# Antibody Fv variants against a bacterial superoxide dismutase

Target, a bacterial superoxide dismutase: MKIIAIEKEFKDVDWSNKSDILEQEARHVHGLYISEYLREIYFTEDNNAVLIMECKSLEHAKEILDELPLVKAKLIKFKIMQLNPYSGYKRIIKKDNIQEK

Starting Fv, numbered sequentially along each chain: VH: EVQLVQSGAEVKKPGESLKISCKASGYTSTSLEIGWVRQMPGKGLEWMGIIAIGNSTTRYSPSFQGQVTISADKSISTAYLQWSSLKASDTAMYYCARLRKYFFNLAYWGQGTLVTVSS VL: DIQMTQSPSSLSASVGDRVTITCQASQDVSYYLNWYQQKPGKAPKLLIYDASILFTGVPSRFSGSGSGTDFTLTISSLQPEDIATYYCQQSYDSSLKTFGQGTKVEIK

This is the structural model for those sequences.
């Protein structure tokens, strides 16, 4: 199951002293990438993380994300949504290819 | 886009108090950390300290600890730098800048406030 | 305290020259090293962060390298608009975001 997770932050956090926990976060994120639960990670212009994940379910994705150091420390949270495949290519598939068994 | 607008230039005498401001605008939803940087005439940049506006947590450079007070008003997204008793050596340009979350750099700077202290 | 030492303090070069400025930290700052450009009467501008990542809108003739204690800013082909003072800054320490003393770059 393909999932997008979008970081939401709390407004009352002091980020200036978080170097140690951010290193722990990066180590955990690297582990998720090696394990293939995390496919891509980016930051928005507002420096919010966007993760493209491959998990068994939304519940599984939430369990994985809940183990992130920043989430455990209640410094951030994620909004998560299932992604479905792009269906528009069906509009341009040749009839001959559709009829094969 | 974040904009930082500082209060106007100040001319003071030794022993007077002063509070200068840095207001963030165009800001919509995230945490806001404002750093203060001193530049004495003809000299380099000096880090003074930082405040997280949302909870008023401050961290000072050792050279400025006890010499200035950094404070904030969350309701108007404003950070302050203040002296209880100015010295001639406080004559400088003072910049505020926003520290970027995760990257710890200063991409957004105020225009500067020139403070002149002379007898 | 982490001290940042830049070399040289000033330099003069011709348009088109390759310019190199070095920055040395008194202790390991990992990749938490930024470079700024400041023109007279203006606020500093961010050029490079995380030692080597070019900030948005900065010309590609600027580059940064290094990690740990030794860092380099390079201007591959100096332009007239690059006349400025350049500062490195460590951002590893939570309380102290120390700047180097600056390097003034002039055109011959």
């Amino acid at each position: 199951m393909k999932i997008i997770a979008i970081e939401k932050e709390f407004k009352d956090v002091d980020w200036s002293n978080k170097s140690d926990i951010l290193e722990q976060e990066a180590r955990h994120v690297h582990g998720l990438y090696i394990s293939e639960y995390l496919r891509e990670i980016y930051f928005t212009e507002d420096n919010n993380a966007v993760l493209i994940m491959e998990c068994k379910s939304l519940e599984h994705a939430k369990e994985i994300l809940d183990e992130l150091p920043l989430v455990k420390a209640k410094l951030i949270k994620f909004k998560i949504m299932q992604l479905n495949p792009y269906s528009g290519y069906k509009r341009i598939i040749k009839k001959d290819n559709i009829q094969e068994k | 886009e974040v904009q930082l607008v500082q209060s106007g230039a100040e001319v003071k005498k030794p022993g007077e108090s002063l509070k200068i401001s840095c207001k963030a605008s165009g800001y919509t939803s995230t945490s806001l950390e404002i750093g203060w940087v001193r530049q004495m005439p003809g000299k380099g940049l000096e880090w003074m300290g930082i405040i997280a506006i949302g909870n008023s947590t401050t961290r000072y450079s050792p050279s400025f600890q006890g010499q200035v007070t950094i404070s904030a008003d969350k309701s108007i997204s404003t950070a302050y730098l203040q002296w209880s008793s100015l010295k001639a050596s406080d004559t400088a340009m003072y910049y505020c800048a926003r520290l970027r979350k995760y990257f710890f750099n200063l991409a957004y700077w105020g225009q500067g406030t020139l403070v002149t202290v002379s007898s | 305290d982490i001290q940042m030492t830049q070399s040289p303090s000033s330099l003069s070069a011709s348009v088109g020259d390759r310019v190199t400025i070095t920055c040395q930290a008194s202790q390991d700052v990992s990749y938490y090293l930024n470079w700024y450009q400041q023109k007279p009467g203006k606020a500093p501008k961010l050029l490079i962060y995380d030692a080597s990542i070019l900030f948005t809108g900065v010309p590609s003739r600027f580059s940064g390298s290094g990690s740990g204690t030794d860092f380099t800013l390079t201007i591959s082909s100096l332009q007239p608009e690059d006349i400025a003072t350049y500062y490195c800054q460590q951002s590893y320490d939570s309380s102290l975001k120390t700047f180097g003393q600056g390097t003034k770059v002039e055109i011959k």

All structures and outcomes here are predictions, and no binding has been measured.

## VH CDR-H1 and CDR-H3

The first variant changes S to A at position 31 of VH, where the serine hydrogen-bonds to target E9 and W15. The substitution is predicted to be affinity-neutral. Alanine only grazes E9, K11 and W15, so those bonds seem dispensable. The starting design remains the baseline, the best so far.

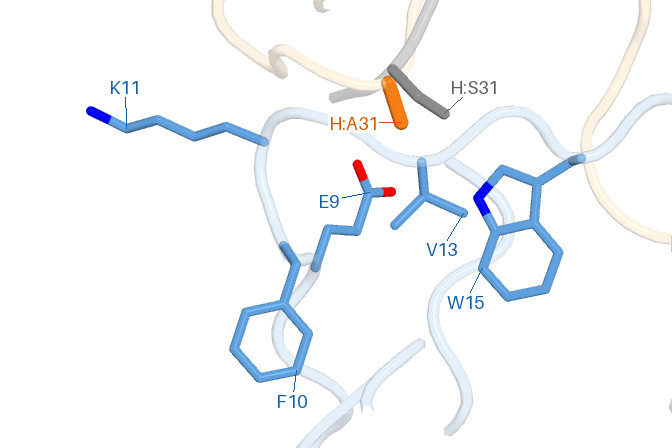
VH S to A at position 31 near target E9, K11 and W15, with the old side chain gray, the new one orange and the target blue. Each close-up shows one of several predicted models, with close polar atoms joined by dashes; the discussion ignores those that don't recur across predictions.

Next comes F to L at position 103 of VH, whose ring rests against target F43 and N47. Predicted binding is about the same, and the baseline stands. Leucine just reaches N47, while the VH K101 backbone gains a hydrogen bond to that residue, perhaps offsetting the lost ring contact.

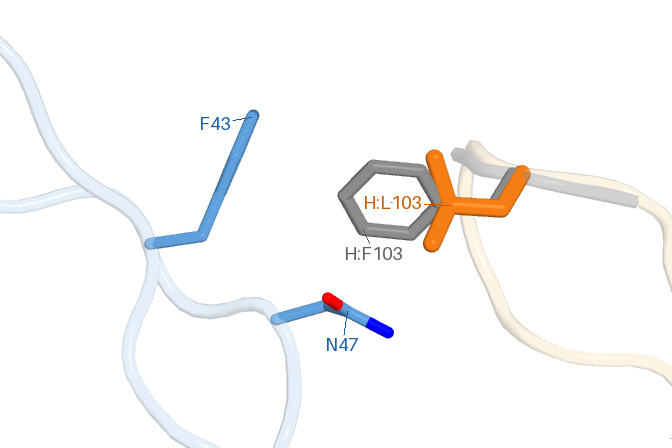
VH F to L at position 103, with target F43 and N47.

L to V at position 99 of VH shortens a side chain that touches target S16. On its own, this appears binding-neutral in the model, so leucine stays. Valine loses steady contact, but VH R59 and VL S94 now meet S16 and may compensate.

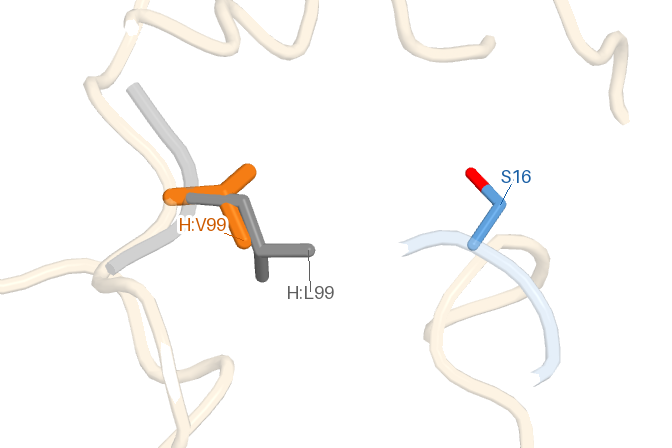
VH L to V at position 99, with target S16.

## VL CDR-L3

Y to R at position 92 of VL replaces a tyrosine that only brushes target S19. This variant is predicted to be affinity-enhancing and becomes the baseline. Arginine forms a salt bridge with E23, and matching a positive charge to this acidic helix is the likely benefit. Contacts also shift elsewhere, with VH T28 and S29 gaining hydrogen bonds to target D46 and E9, respectively.

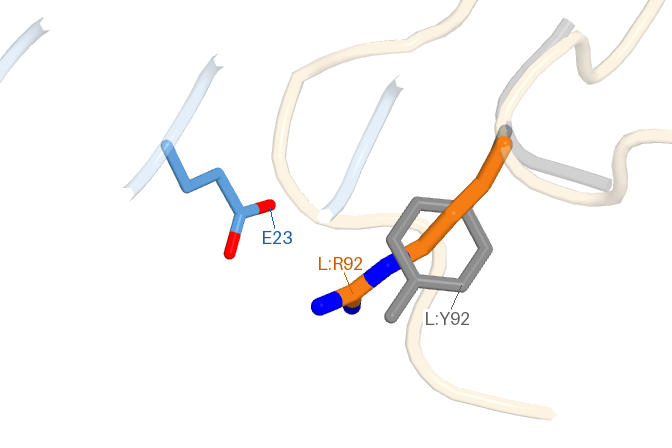
VL Y to R at position 92, with target E23.

S to L at position 94 of VL alters a residue lying against target N17. Computed binding is essentially unchanged, and serine is kept. Leucine makes only glancing contact with S16, apparently finding no hydrophobic surface to bury itself against.

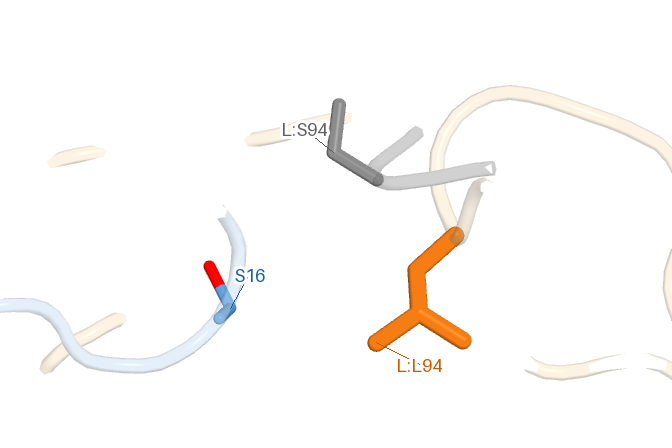
VL S to L at position 94 beside target S16, with the old binder laid onto the new pose.

## The loops around target D14 and W15

The next variant has two VH substitutions: A to Q at position 52, which touches target D14, and F to L at position 104, which touches S19 and L22. Together they appear to favor binding in the model, and both enter the baseline. Glutamine lies along D12 and D14 and hydrogen-bonds to the backbone of D12 and V13, while leucine keeps the ring's contacts and adds W15. Polar reach and a closer hydrophobic fit are both plausible gains, but their contributions cannot be separated.

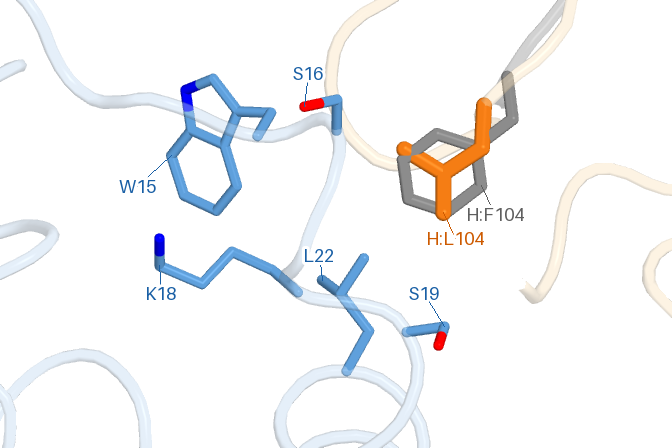
VH F to L at position 104, with target W15, S19 and L22.

Another VH pair is R to S at position 59 and Y to N at position 102. The arginine bridges to target D14 and touches N17; the tyrosine hydrogen-bonds to E7 and nestles among W15, L22, F43, N47 and L70. The predicted effect is strongly affinity-reducing, and the pair is dropped. Serine makes no lasting contact, and asparagine manages only a contact with W15 and a bond to the N47 backbone. Emptying a largely hydrophobic pocket is probably costly, though the lost salt bridge may also matter.

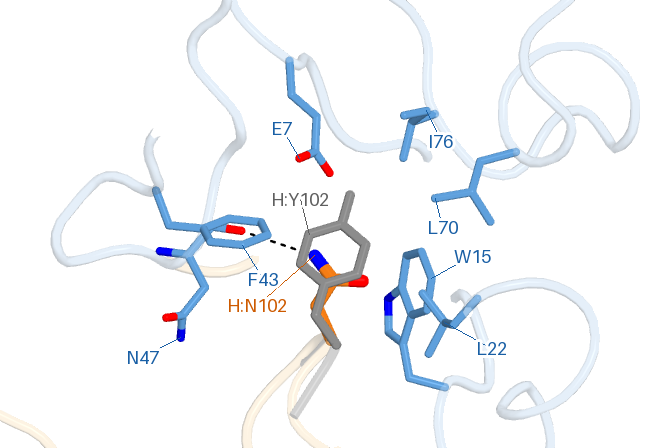
VH Y to N at position 102, with target E7, W15, L22, F43 and L70.

E to S at position 33 of VH is paired with R to K at position 92 of VL. The glutamate, despite the like charge of nearby target D14, hydrogen-bonds to the W15 and S16 backbone and the S16 side chain. The arginine by now bridges to both D20 and E23. Predicted binding is weaker, so neither is kept. Serine merely skims V13 and D14, and lysine retains only a backbone bond to S19. Either loss could be responsible.

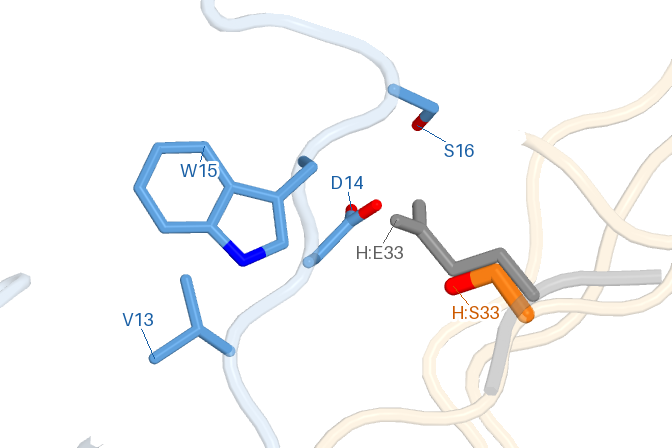
VH E to S at position 33, with target V13, D14, W15 and S16.

S to G at position 94 of VL removes the side chain next to target N17. Taken alone, it appears neutral for predicted binding, and the baseline is unchanged. Glycine hardly meets S16 and N17, and VH R59 picks up a bond to S16. As with leucine, the result suggests that the serine contributes little.

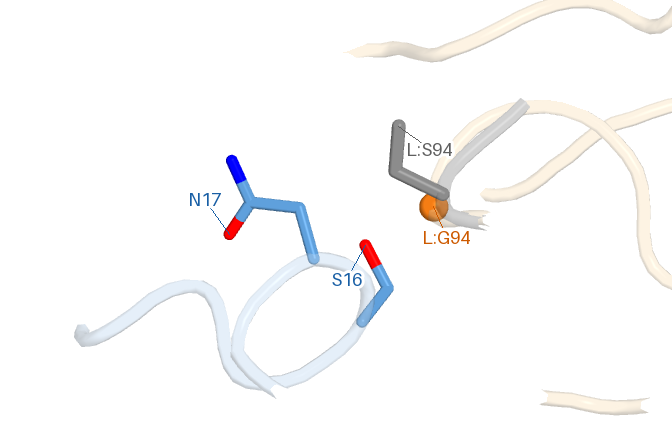
VL S to G at position 94, with target S16 and N17.

Y to D at position 102 of VH, the pocket residue beside target W15, comes with S to T at position 94 of VL, beside N17. This variant is predicted to be strongly affinity-reducing and is set aside. It cannot be placed reliably on the target, so its contacts are unknown. Aspartate is the likelier cause, since it would bring a negative charge into a hydrophobic pocket next to E7, but it is not tested alone.

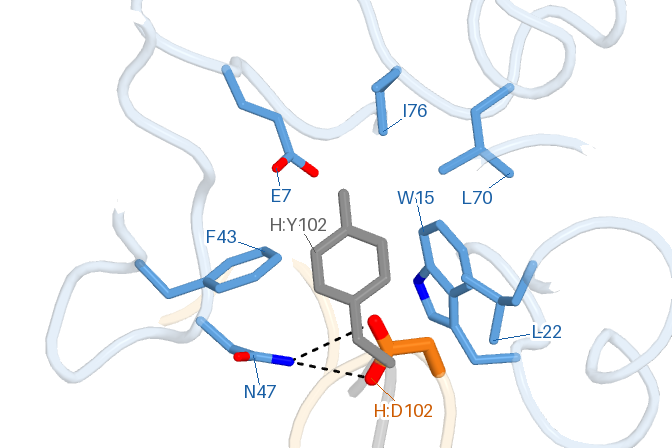
VH Y to D at position 102, with target E7, W15, L22, F43 and L70.

E to V at position 33 of VH changes only the glutamate bonded to target W15 and S16. Modelled binding is weaker, and glutamate stays. Valine has no persistent contact with the target. Both valine and the earlier serine lack the glutamate's reach to the backbone, suggesting that its hydrogen bonds outweigh any repulsion from D14.

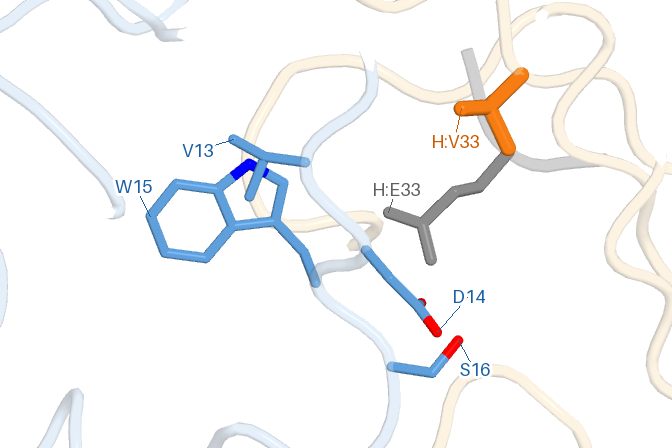
VH E to V at position 33, with target D14, W15 and S16.

Two VH substitutions follow: Q to R at position 52 and K to I at position 101. The glutamine holds the target D12 to D14 stretch; the lysine bridges to E7 and E9, bonds to N48 and touches W15 and N47. Jointly they strongly disfavor binding in the prediction and are discarded. No dependable binding geometry emerges. Isoleucine cannot pair with the two glutamates, which is a plausible cause, although arginine may also fit poorly at position 52.

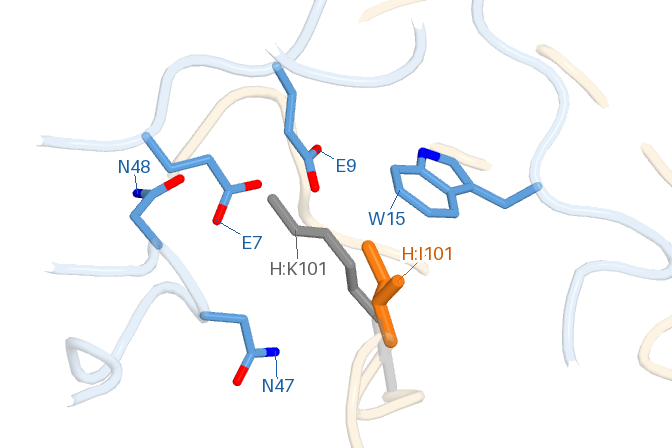
VH K to I at position 101, with target E7, E9, W15, N47 and N48.

## CDR-L3 and CDR-H2

S to N at position 95 of VL changes a residue with no regular target contact. It is predicted to be affinity-enhancing and joins the baseline. Asparagine makes no steady contact either, so the contacts do not explain the gain.

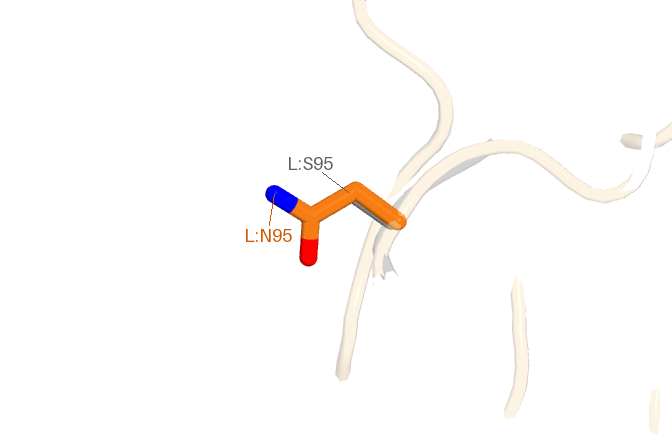
VL S to N at position 95, with no target residue close enough to be drawn.

I to Y at position 50 of VH enlarges a side chain resting on target S16. Predicted binding is much weaker, and isoleucine is retained. Tyrosine still touches S16 and adds a hydrogen bond to D14, but VH L99 loses S16 and VH L104 loses W15 and L22. The bulky ring seems to gain its bond at the expense of CDR-H3 packing.

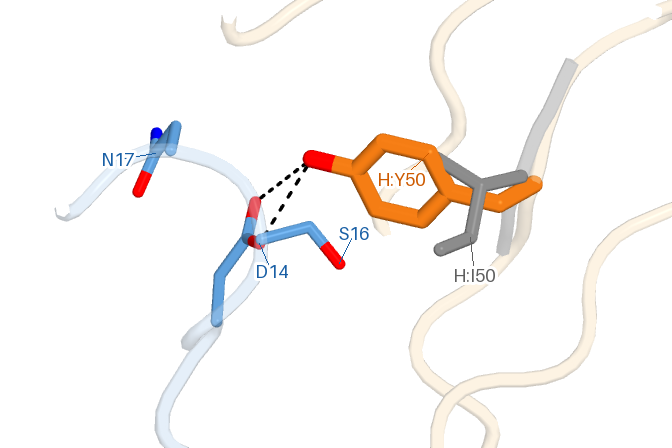
VH I to Y at position 50, with target D14, S16 and N17.

G to P at position 54 of VH affects a residue just within reach of target D12. By itself, it appears to disfavor binding sharply in the model, so glycine stays. Proline is similarly peripheral, yet VH S31 loses its bond to the V13 backbone and VH L104 leaves W15. The loop may need a backbone conformation that proline cannot adopt.

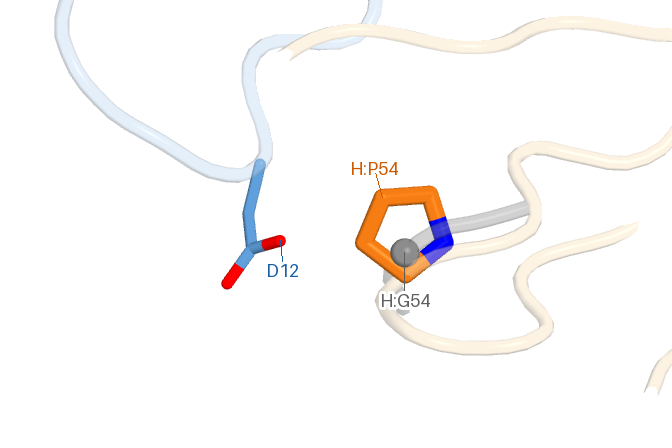
VH G to P at position 54, with target D12.

Q to Y at position 52 of VH is combined with S to P at position 94 of VL. The glutamine touches target D12 and D14 and bonds to the V13 backbone; the serine touches N17. The pair is predicted to be strongly affinity-reducing and is not carried forward. The modelled complex is too uncertain to interpret. Tyrosine could crowd the target loop, or proline could distort CDR-L3.

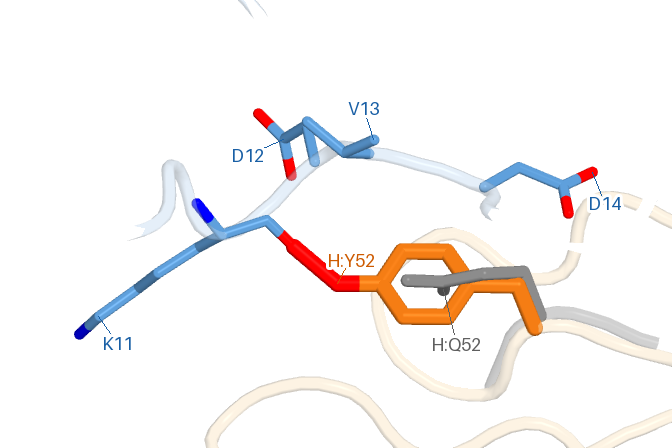
VH Q to Y at position 52, with target K11, D12, V13 and D14.

## CDR-L1 and CDR-H2

Y to W at position 32 of VL replaces a ring that lies against target S19 and bonds to its backbone. Computed binding is stronger, and this becomes the baseline. Tryptophan spreads over S19, L22 and E23 and hydrogen-bonds to E23. Broader coverage of the helix probably outweighs the accompanying loss of the salt bridge between VL R92 and E23.

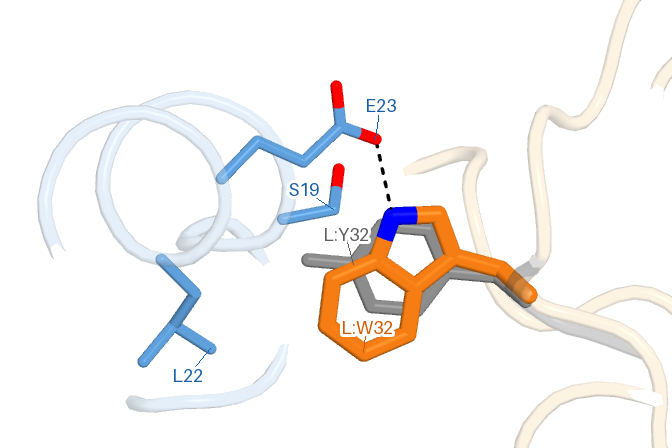
VL Y to W at position 32, with target S19, L22 and E23.

Q to Y at position 52 of VH now comes alone, again replacing the contacts with target D12, V13 and D14. In isolation it appears to disfavor binding in the model, and glutamine stays. Tyrosine touches D12 and bonds to its backbone but gives up V13 and D14. VH S31, E33 and N55 each lose a hydrogen bond, though VH R59 regains a salt bridge to D14. The ring probably disturbs this polar network, which may partly explain the earlier result with proline.

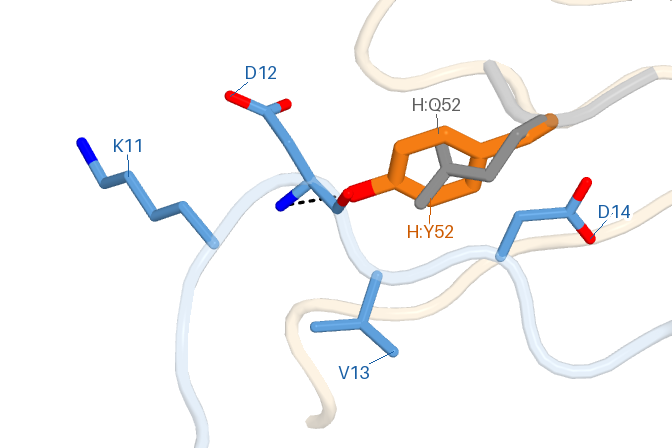
VH Q to Y at position 52, with target K11, D12, V13 and D14.

## What the target wants

The best design carries VH Q52 and L104 with VL W32, R92 and N95. It is predicted to bind far better than the start, with a confidently modelled interface.

Final Fv: VH: EVQLVQSGAEVKKPGESLKISCKASGYTSTSLEIGWVRQMPGKGLEWMGIIQIGNSTTRYSPSFQGQVTISADKSISTAYLQWSSLKASDTAMYYCARLRKYFLNLAYWGQGTLVTVSS VL: DIQMTQSPSSLSASVGDRVTITCQASQDVSYWLNWYQQKPGKAPKLLIYDASILFTGVPSRFSGSGSGTDFTLTISSLQPEDIATYYCQQSRDSNLKTFGQGTKVEIK

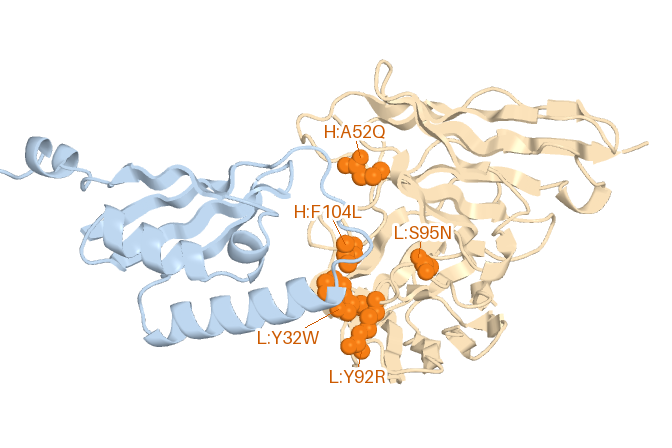
The final complex, with the target pale blue, the binder pale orange and side chains that differ from the start as orange spheres.

At the center, the predictions favor an aromatic VH Y102 in the pocket lined by target W15, L22, F43 and L70, and a positive VH K101 between E7 and E9. Both were replaced only in paired substitutions, so their importance is inferred. VH L104 supplies neighboring hydrophobic contact.

Along the target loop from D12 to S16, they favor long polar side chains that reach the backbone, namely VH E33 and Q52. On the helix from S19 to E23, they favor a broad aromatic ring at VL 32 and arginine at VL 92, which finally pairs with D20. VL N95 is preferred for reasons that remain unclear.

VH 31, 99 and 103 and VL 94 tolerate the single substitutions tried, without predicted gain. The predictions argue against tyrosine at VH 50 or 52, proline at VH 54, short side chains at VH 33 and, less directly, small polar or acidic residues at VH 102 and removing the charge at VH 101.